# Side-chain swaps in a minibinder against a bacterial nuclease-domain protein

The target is a bacterial Phage-Barnase-EndoU-ColicinE5/D-RelE like nuclease 3 domain-containing protein.

Target sequence, possibly a single domain: MKNKVAVKMYEKYIKGTVEKEVVVDKLYLVTILTKAVIKGLNLSEDKVYLNTRVLKHLYDRKPAEEFECIICNLHKIVHYPDFVYKNKSPKRGDFCFTKKIKDTNYFCSIERGEDRMFIVTVFRIRKGKEGYIKNYELLWSWEDDVPPS

Starting minibinder: MLKGMSKKEKIKYLKKELRYLKRLYRRIKRKYDKAYDKHFDSGKGKDYPPEVERLYEKLMTVLDKMADVFDELEDVTGEDDDDYEKFMLDDN

Predicted structure:
Amino acid sequence: MKNKVAVKMYEKYIKGTVEKEVVVDKLYLVTILTKAVIKGLNLSEDKVYLNTRVLKHLYDRKPAEEFECIICNLHKIVHYPDFVYKNKSPKRGDFCFTKKIKDTNYFCSIERGEDRMFIVTVFRIRKGKEGYIKNYELLWSWEDDVPPS
Amino acid sequence: MLKGMSKKEKIKYLKKELRYLKRLYRRIKRKYDKAYDKHFDSGKGKDYPPEVERLYEKLMTVLDKMADVFDELEDVTGEDDDDYEKFMLDDN
């Protein structure tokens, strides 16, 4: 669990930086999509990338425990999601991948490129704000799952 | 480490390491795909099968090692080396 690329990116480029400090611009392959998700989203490639600027933004904006949970689980949120929705705002990416981790829903926005995907942002949704995703178009779920309403 | 090597020797060694790790990634990916097809083609259950999870974690470990080697290569050559992104996409 400690050899994840996102954690290494944090340790090398982000940890200890001050708020809004400009960090080295690096892009790494951090996970892959499953065949089920690729098929459900009608995609042609499975590779998902994270850049240091996105990671820096998360580091600056999120409470420490949320950030730690994000970087430790980011690869699984994207690789093994509970649900995938179409994002309403194209500026926020094409897809919203969701996964419940210890009673908290995490949302990862992903932008579709020509031959790869890019993580745009990650955040948790607190109880009482589940309606955030209520009107989004569901694109993928496990066969037996009923998405929250 | 690369102690005692010239800059040119370090680059050659690190590029050889990246090619090895890329081959290892592809080999494990084939095993992962096979295990995935065995367990997930049924279309049932949300539990991530341990065999598939183990192979996925091995893939993530190889990616971690590739990132480390690529970073070291960039440190030796400066900022003008090949983009990590392009290296990962090149299947040749």

All structures and binding outcomes here are computational predictions, and none comes from an experiment.

## 1. D47P

The first mutant makes the swap D47P in the binder's loop between helices 1 and 2, and the modelled interface improves. Proline, like the aspartate before it, only grazes target Y80. Elsewhere, binder Y84 gains a hydrogen bond to the backbone of target L29, while the backbone of binder K46 loses one to Y80. Proline may help by restricting the loop's shape, though the contacts do not establish that. This mutant becomes the incumbent, the design on which further swaps are made.

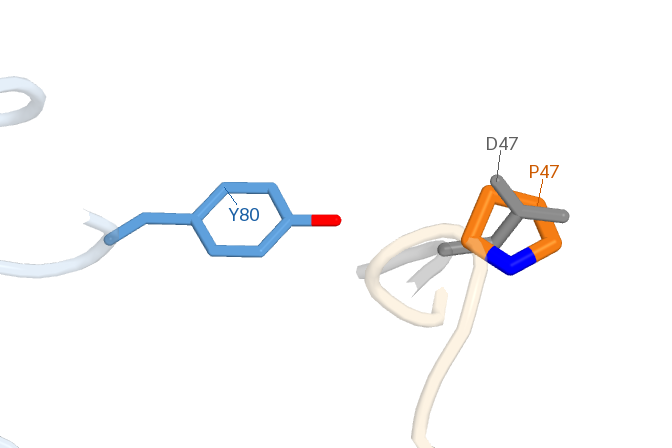
D47P beside target Y80, with the old side chain in gray, the new one in orange and the target residue in blue. Here and below, any dashes link polar atoms that lie close in one sampled model; the text goes by what most predictions agree on, which may be fewer bonds.

## 2. F40M

With F40M, in the same loop, the modelled interface deteriorates sharply. The phenylalanine rests against target V146, whereas the methionine lies against target D145. Binder K46 picks up a salt bridge to target D82, but two hydrogen bonds disappear: binder Y48 to target H79, and binder Y84 to the backbone of target L29. The damage may come from this wider rearrangement more than from methionine itself. The incumbent keeps F40.

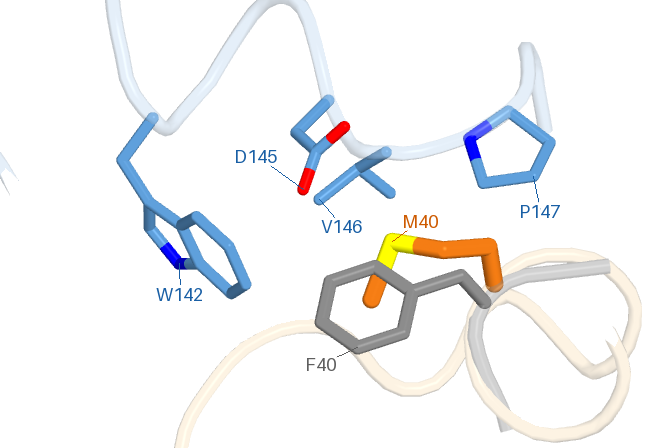
F40M with target W142, D145, V146 and P147.

## 3. D83F

Swapping in D83F on helix 3 leaves the modelled interface essentially unchanged. Neither side chain makes lasting contact with the target, which probably explains why trading a small acid for an aromatic ring matters so little. The incumbent stands.

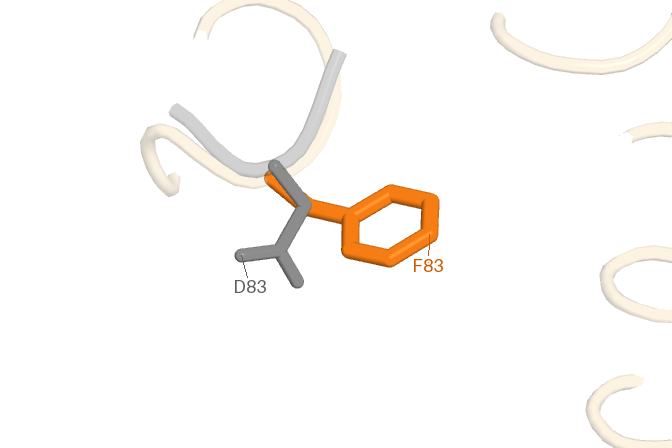
D83F, with no target residue near enough to be drawn.

## 4. D71I

This mutant carries D71I on helix 2, and the modelled interface improves. The aspartate forms a salt bridge with target K12 and hydrogen bonds with target Y13 and Y28. Isoleucine gives these up and simply leans against K12. Meanwhile, binder E74 takes up a hydrogen bond to Y13, and binder Y32 meets target I32.

Lysine has a long hydrocarbon stem, and an acid pays to shed water at an interface, so a nonpolar residue may be the better bargain when a neighbour can satisfy Y13. D71I joins D47P in the incumbent.

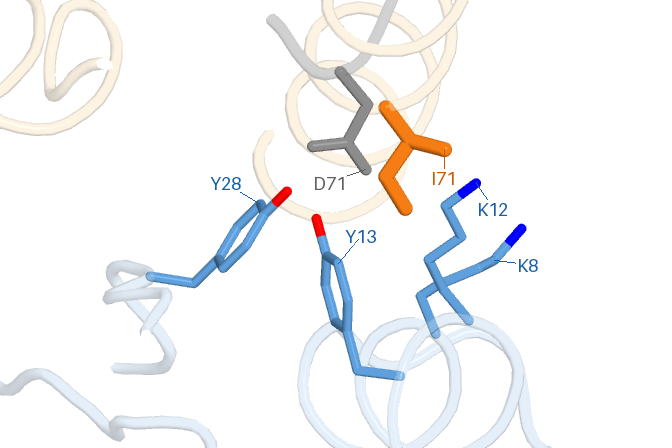
D71I among target K8, K12, Y13 and Y28.

## 5. D33E

D33E lengthens an acid on helix 1, with no real effect on the modelled interface. The aspartate lies against target K35, while the glutamate ends up near another negative charge, target D46. Binder K29 also leaves target I32 and approaches the like charge of target K47. These changes look unfavorable, and the contacts do not explain why they are tolerated. The swap is dropped.

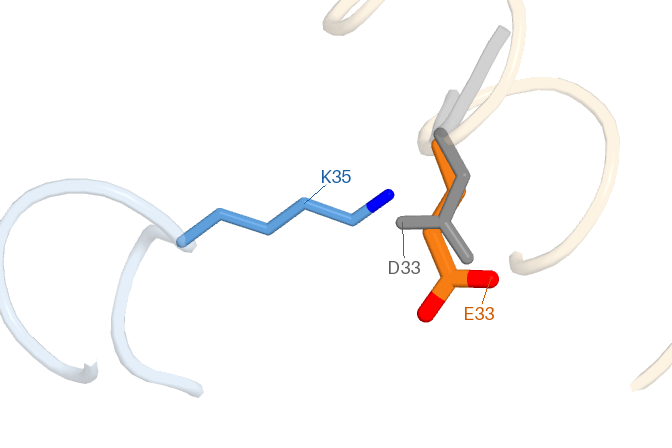
D33E next to target K35.

## 6. K46F

After the loop swap K46F, the modelled interface is about as good as before. The lysine lies against target W142, whereas the phenylalanine uses its backbone to hydrogen-bond to target D145. Gains elsewhere, including binder F40 against target A36 and a hydrogen bond from binder E53 to target Y80, may offset the loss of target H75 as a partner for binder Y56 and M60. The incumbent retains K46.

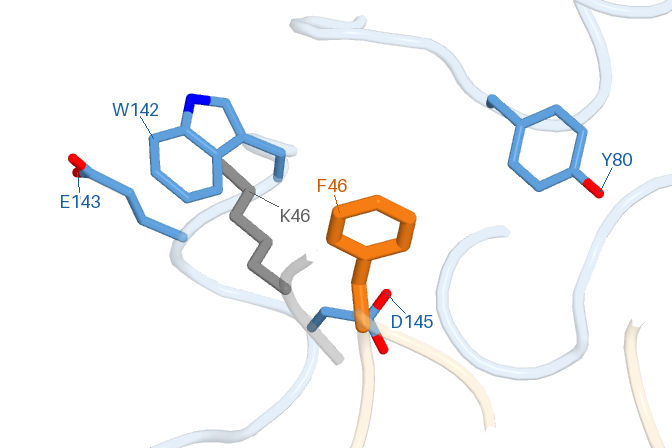
K46F with target Y80, W142, E143 and D145.

## 7. Y84F

Y84F removes a hydroxyl from helix 3, and the modelled interface holds steady. Both rings sit against target Y28 and L29, and binder E85 adds a contact with target Y49. The hydroxyl appears dispensable in this incumbent, but removing it brings no advantage, so tyrosine stays.

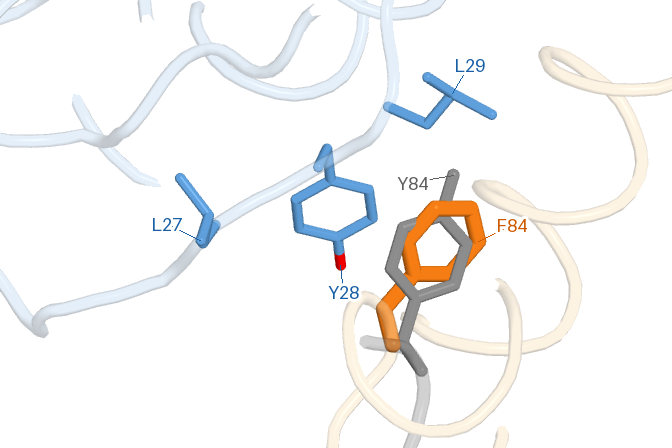
Y84F alongside target L27, Y28 and L29.

## 8. Y84S

Y84S takes away the whole ring at that position, and the modelled interface again shows little change. Serine loses the contacts with target Y28 and L29 and only brushes target K26. Taken together, the two mutants suggest that this ring contributes little on balance, however well placed it looks. The swap is not carried forward.

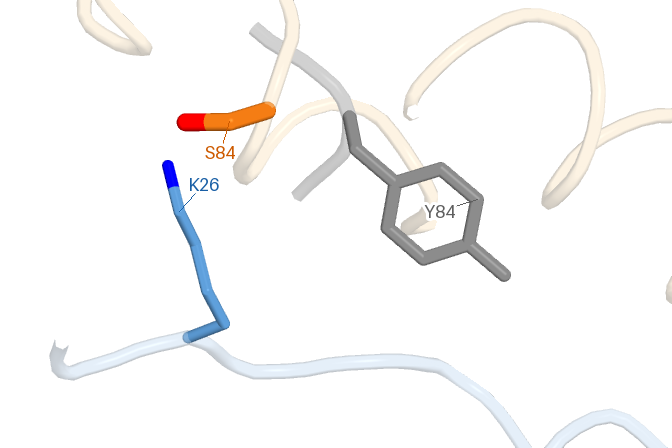
Y84S near target K26, with the old binder superimposed on the new pose.

## 9. Y48F

With Y48F in the loop, the modelled interface neither improves nor deteriorates. The hydrogen bond to target H79 goes with the hydroxyl, but the ring stays against target H79 and Y80 and also reaches T34. Aromatic packing may be the main job here, or the added contact may make up for the bond. Y48 remains in the incumbent.

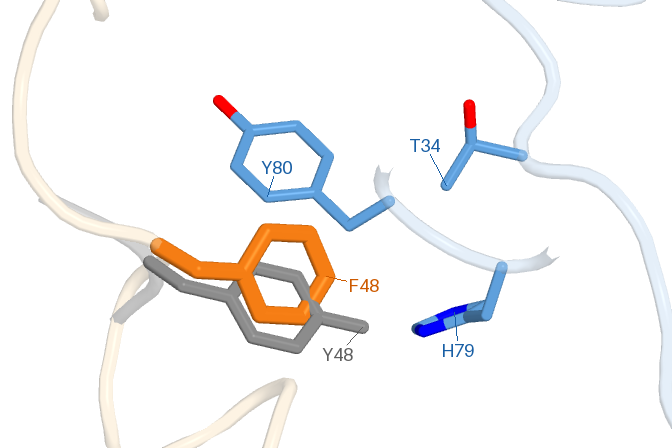
Y48F with target T34, H79 and Y80.

## 10. L63K and D75R

This mutant combines L63K and D75R on helix 2, and the modelled interface deteriorates severely. In the incumbent, binder L63 makes a hydrophobic contact with target L29, and binder D75 pairs with target K12. The mutant cannot be placed reliably on the target, so its contacts cannot be read.

Either swap could plausibly do harm: one puts a charge at a nonpolar contact, and the other sets a positive residue opposite a lysine. Their effects cannot be separated, and both are discarded.

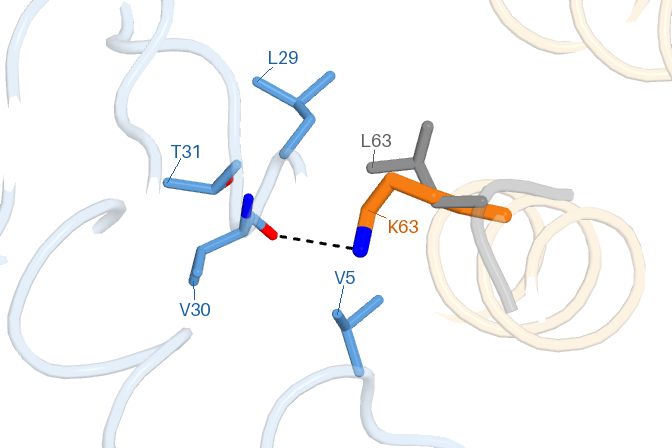
L63K with target V5, L29, V30 and T31.

## 11. D37F and L59Y

Pairing D37F on helix 1 with L59Y on helix 2 makes the modelled interface deteriorate by a wide margin. Phenylalanine still touches target K35 but cannot form the aspartate's salt bridge. Tyrosine presses against target I32, which the leucine only skims, and binder F40 gains a contact with target A36. The lost charge pair or the added bulk could be responsible, but neither swap is tested alone. The incumbent is unchanged.

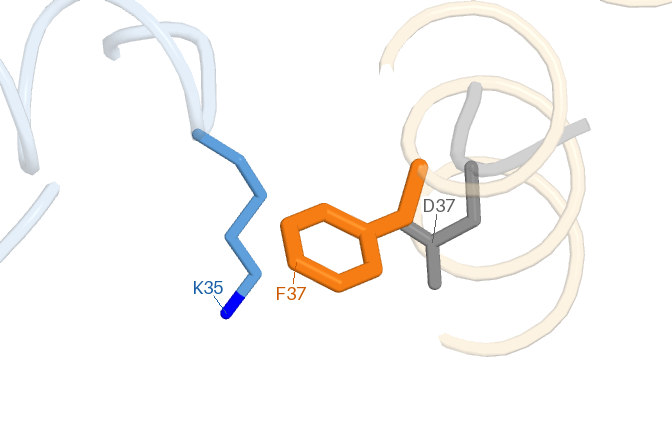
D37F beside target K35.

## 12. E57S

E57S, on helix 2, makes no appreciable difference to the modelled interface. The glutamate's salt bridge to target K76 is lost, and serine finds no regular partner. That bridge seems to be worth little, as is common for charge pairs that water can reach. The incumbent keeps E57.

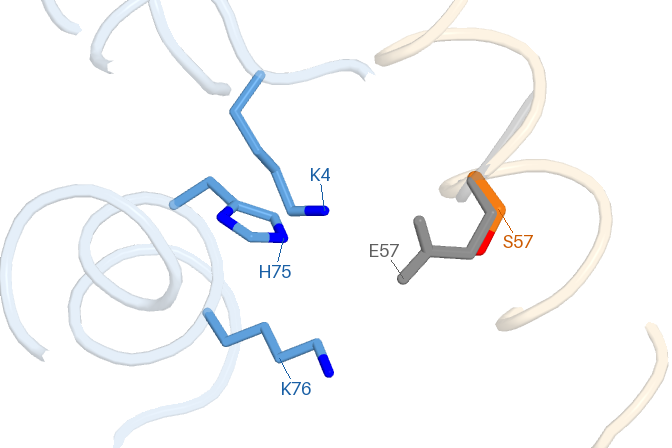
E57S with target K4, H75 and K76.

## 13. F40M and D64A

The loop swap F40M returns alongside D64A on helix 2, and the modelled interface stays about level. Binder residue 40 moves from target W142 to D145. Alanine forfeits the salt bridge to target K8 and touches target N3 and K4, while binder E57 gains a bridge to K4.

The earlier penalty for F40M does not recur, so its cost appears to depend on context. D64A might compensate, but the incumbent has also acquired D71I since then. Neither swap is kept.

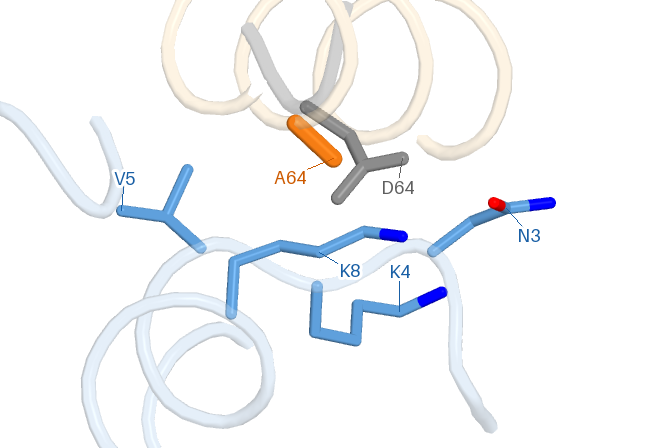
D64A among target N3, K4, V5 and K8.

## 14. D64E and D83F

When D64E on helix 2 is combined with D83F on helix 3, the modelled interface improves. Glutamate preserves the contacts with target N3 and K8 but moves its salt bridge from K8 to K4. Binder F83 still has no settled partner on the target. Elsewhere, binder F40 meets target A36, and binder F70 meets target Y28.

The longer acid's reach is a tempting explanation, since D83F alone is neutral in an earlier background. However, D64E is never tested by itself, so the gain belongs to the pair. Both enter the incumbent.

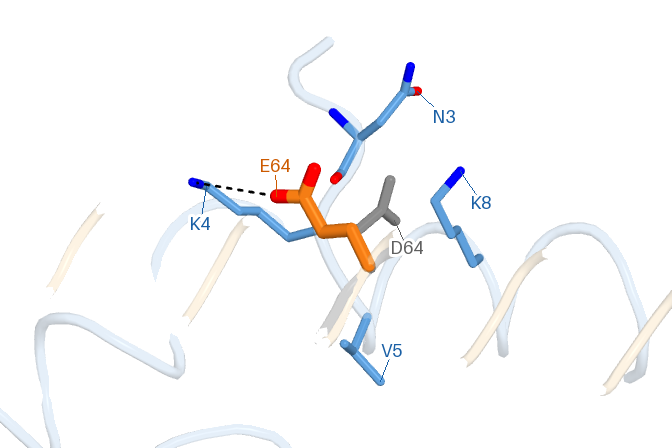
D64E among target N3, K4, V5 and K8.

## 15. L63R and F70Y

With L63R and F70Y together on helix 2, the modelled interface deteriorates greatly. Arginine still lies against target L29, while tyrosine trades the ring contact with target Y28 for a hydrogen bond to target K26. Farther away, binder Y48 switches its hydrogen bond from target H79 to D145, and binder Y56 loses its bond to the backbone of target H75.

Both mutants with a positive charge at position 63 fare badly, which suggests a preference for a nonpolar residue, although each carries a second swap. The incumbent stands.

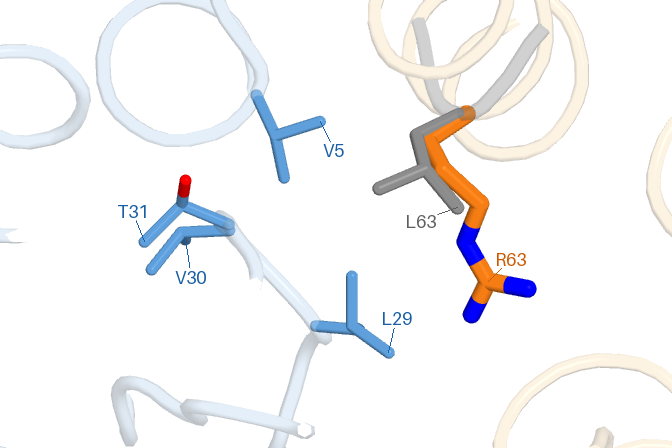
L63R with target V5, L29, V30 and T31.

## 16. F70L

F70L, on helix 2, leaves the modelled interface much as it is. Leucine scarcely reaches target Y28, but binder M88 now touches that ring, and binder A67 and I71 gain contacts with target V5 and K8, respectively. In exchange, binder E85 lets go of target L27 and R116, and binder D81 loses a backbone hydrogen bond to target K26. Gains and losses seem to cancel, and F70 stays.

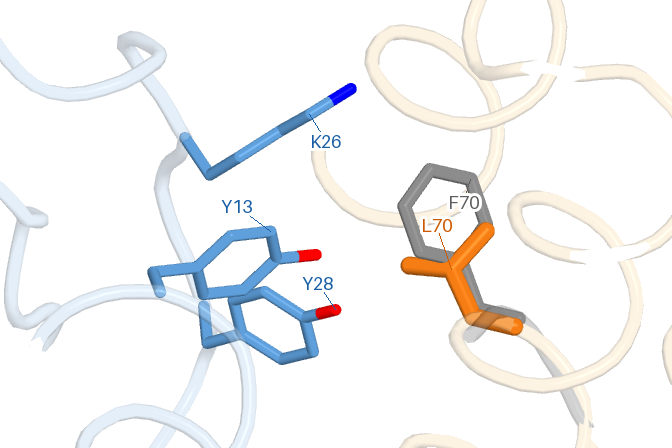
F70L near target Y13, K26 and Y28.

## 17. K44T

The loop swap K44T yields a modelled interface on a par with the incumbent's. Lysine hydrogen-bonds to target S141 and lies along target E143 and D144, whereas threonine makes no persistent contact. These interactions may be too mobile to count for much. The swap is not adopted.

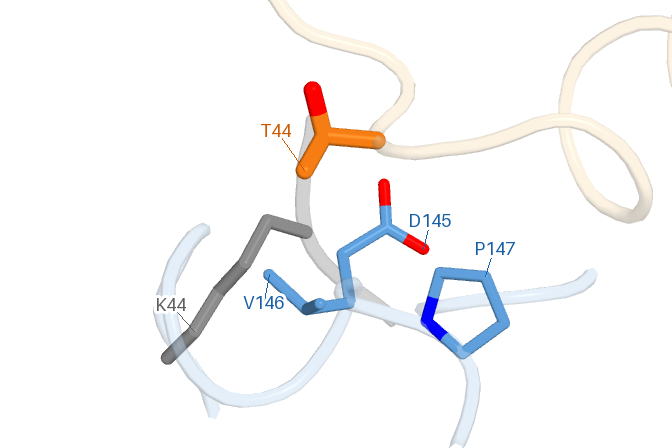
K44T with target D145, V146 and P147, the old binder superimposed on the new pose.

## The final design and what the target wants

The best design overall is mutant 14, which carries D47P, D64E, D71I and D83F. Its modelled interface is greatly improved over the starting design's and is predicted with confidence.

Final sequence: MLKGMSKKEKIKYLKKELRYLKRLYRRIKRKYDKAYDKHFDSGKGKPYPPEVERLYEKLMTVLEKMADVFIELEDVTGEDDDFYEKFMLDDN

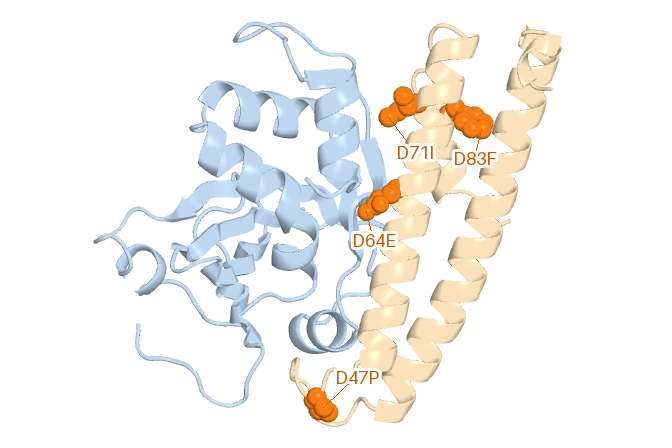
The final complex, with the target in pale blue, the binder in pale orange and the side chains that differ from the start as orange spheres.

The predictions favor a binder that covers the target's strand from Y28 to I32 with nonpolar and aromatic side chains. Binder A67 and F70 meet target Y28, L63 meets target L29, M60 meets target T31, and Y32 and Y56 meet target I32. Next to these, the rings of binder Y48 and Y56 lie against target H79 and Y80, and binder Y36 covers target T34 and K35. Several of these positions are never swapped, so their importance is inferred from contacts alone.

Around that centre, the favored design sets acids against the target's basic residues. In binder-to-target order, D33 and D37 pair with K35, E64 with K4, D68 with K8, E74 with K26 and D75 with K12. Not every charge pair earns its place: isoleucine does better than aspartate at binder position 71, and serine does about as well as glutamate at 57.

In the binder's loop, the predictions favor proline at 47, and phenylalanine is the safer choice at 40. Positions 44, 46 and 84 tolerate quite different side chains, 48 can lose its hydroxyl, and 70 accepts leucine.

The predictions argue against a positive charge at binder position 63, charge reversal at 75, and the combination of aromatic residues at 37 and 59, and they leave tyrosine at 70 suspect. Each of these warnings rests on double mutants, so the safest reading is to keep a hydrophobic residue opposite target L29 and preserve the acids facing target K12 and K35.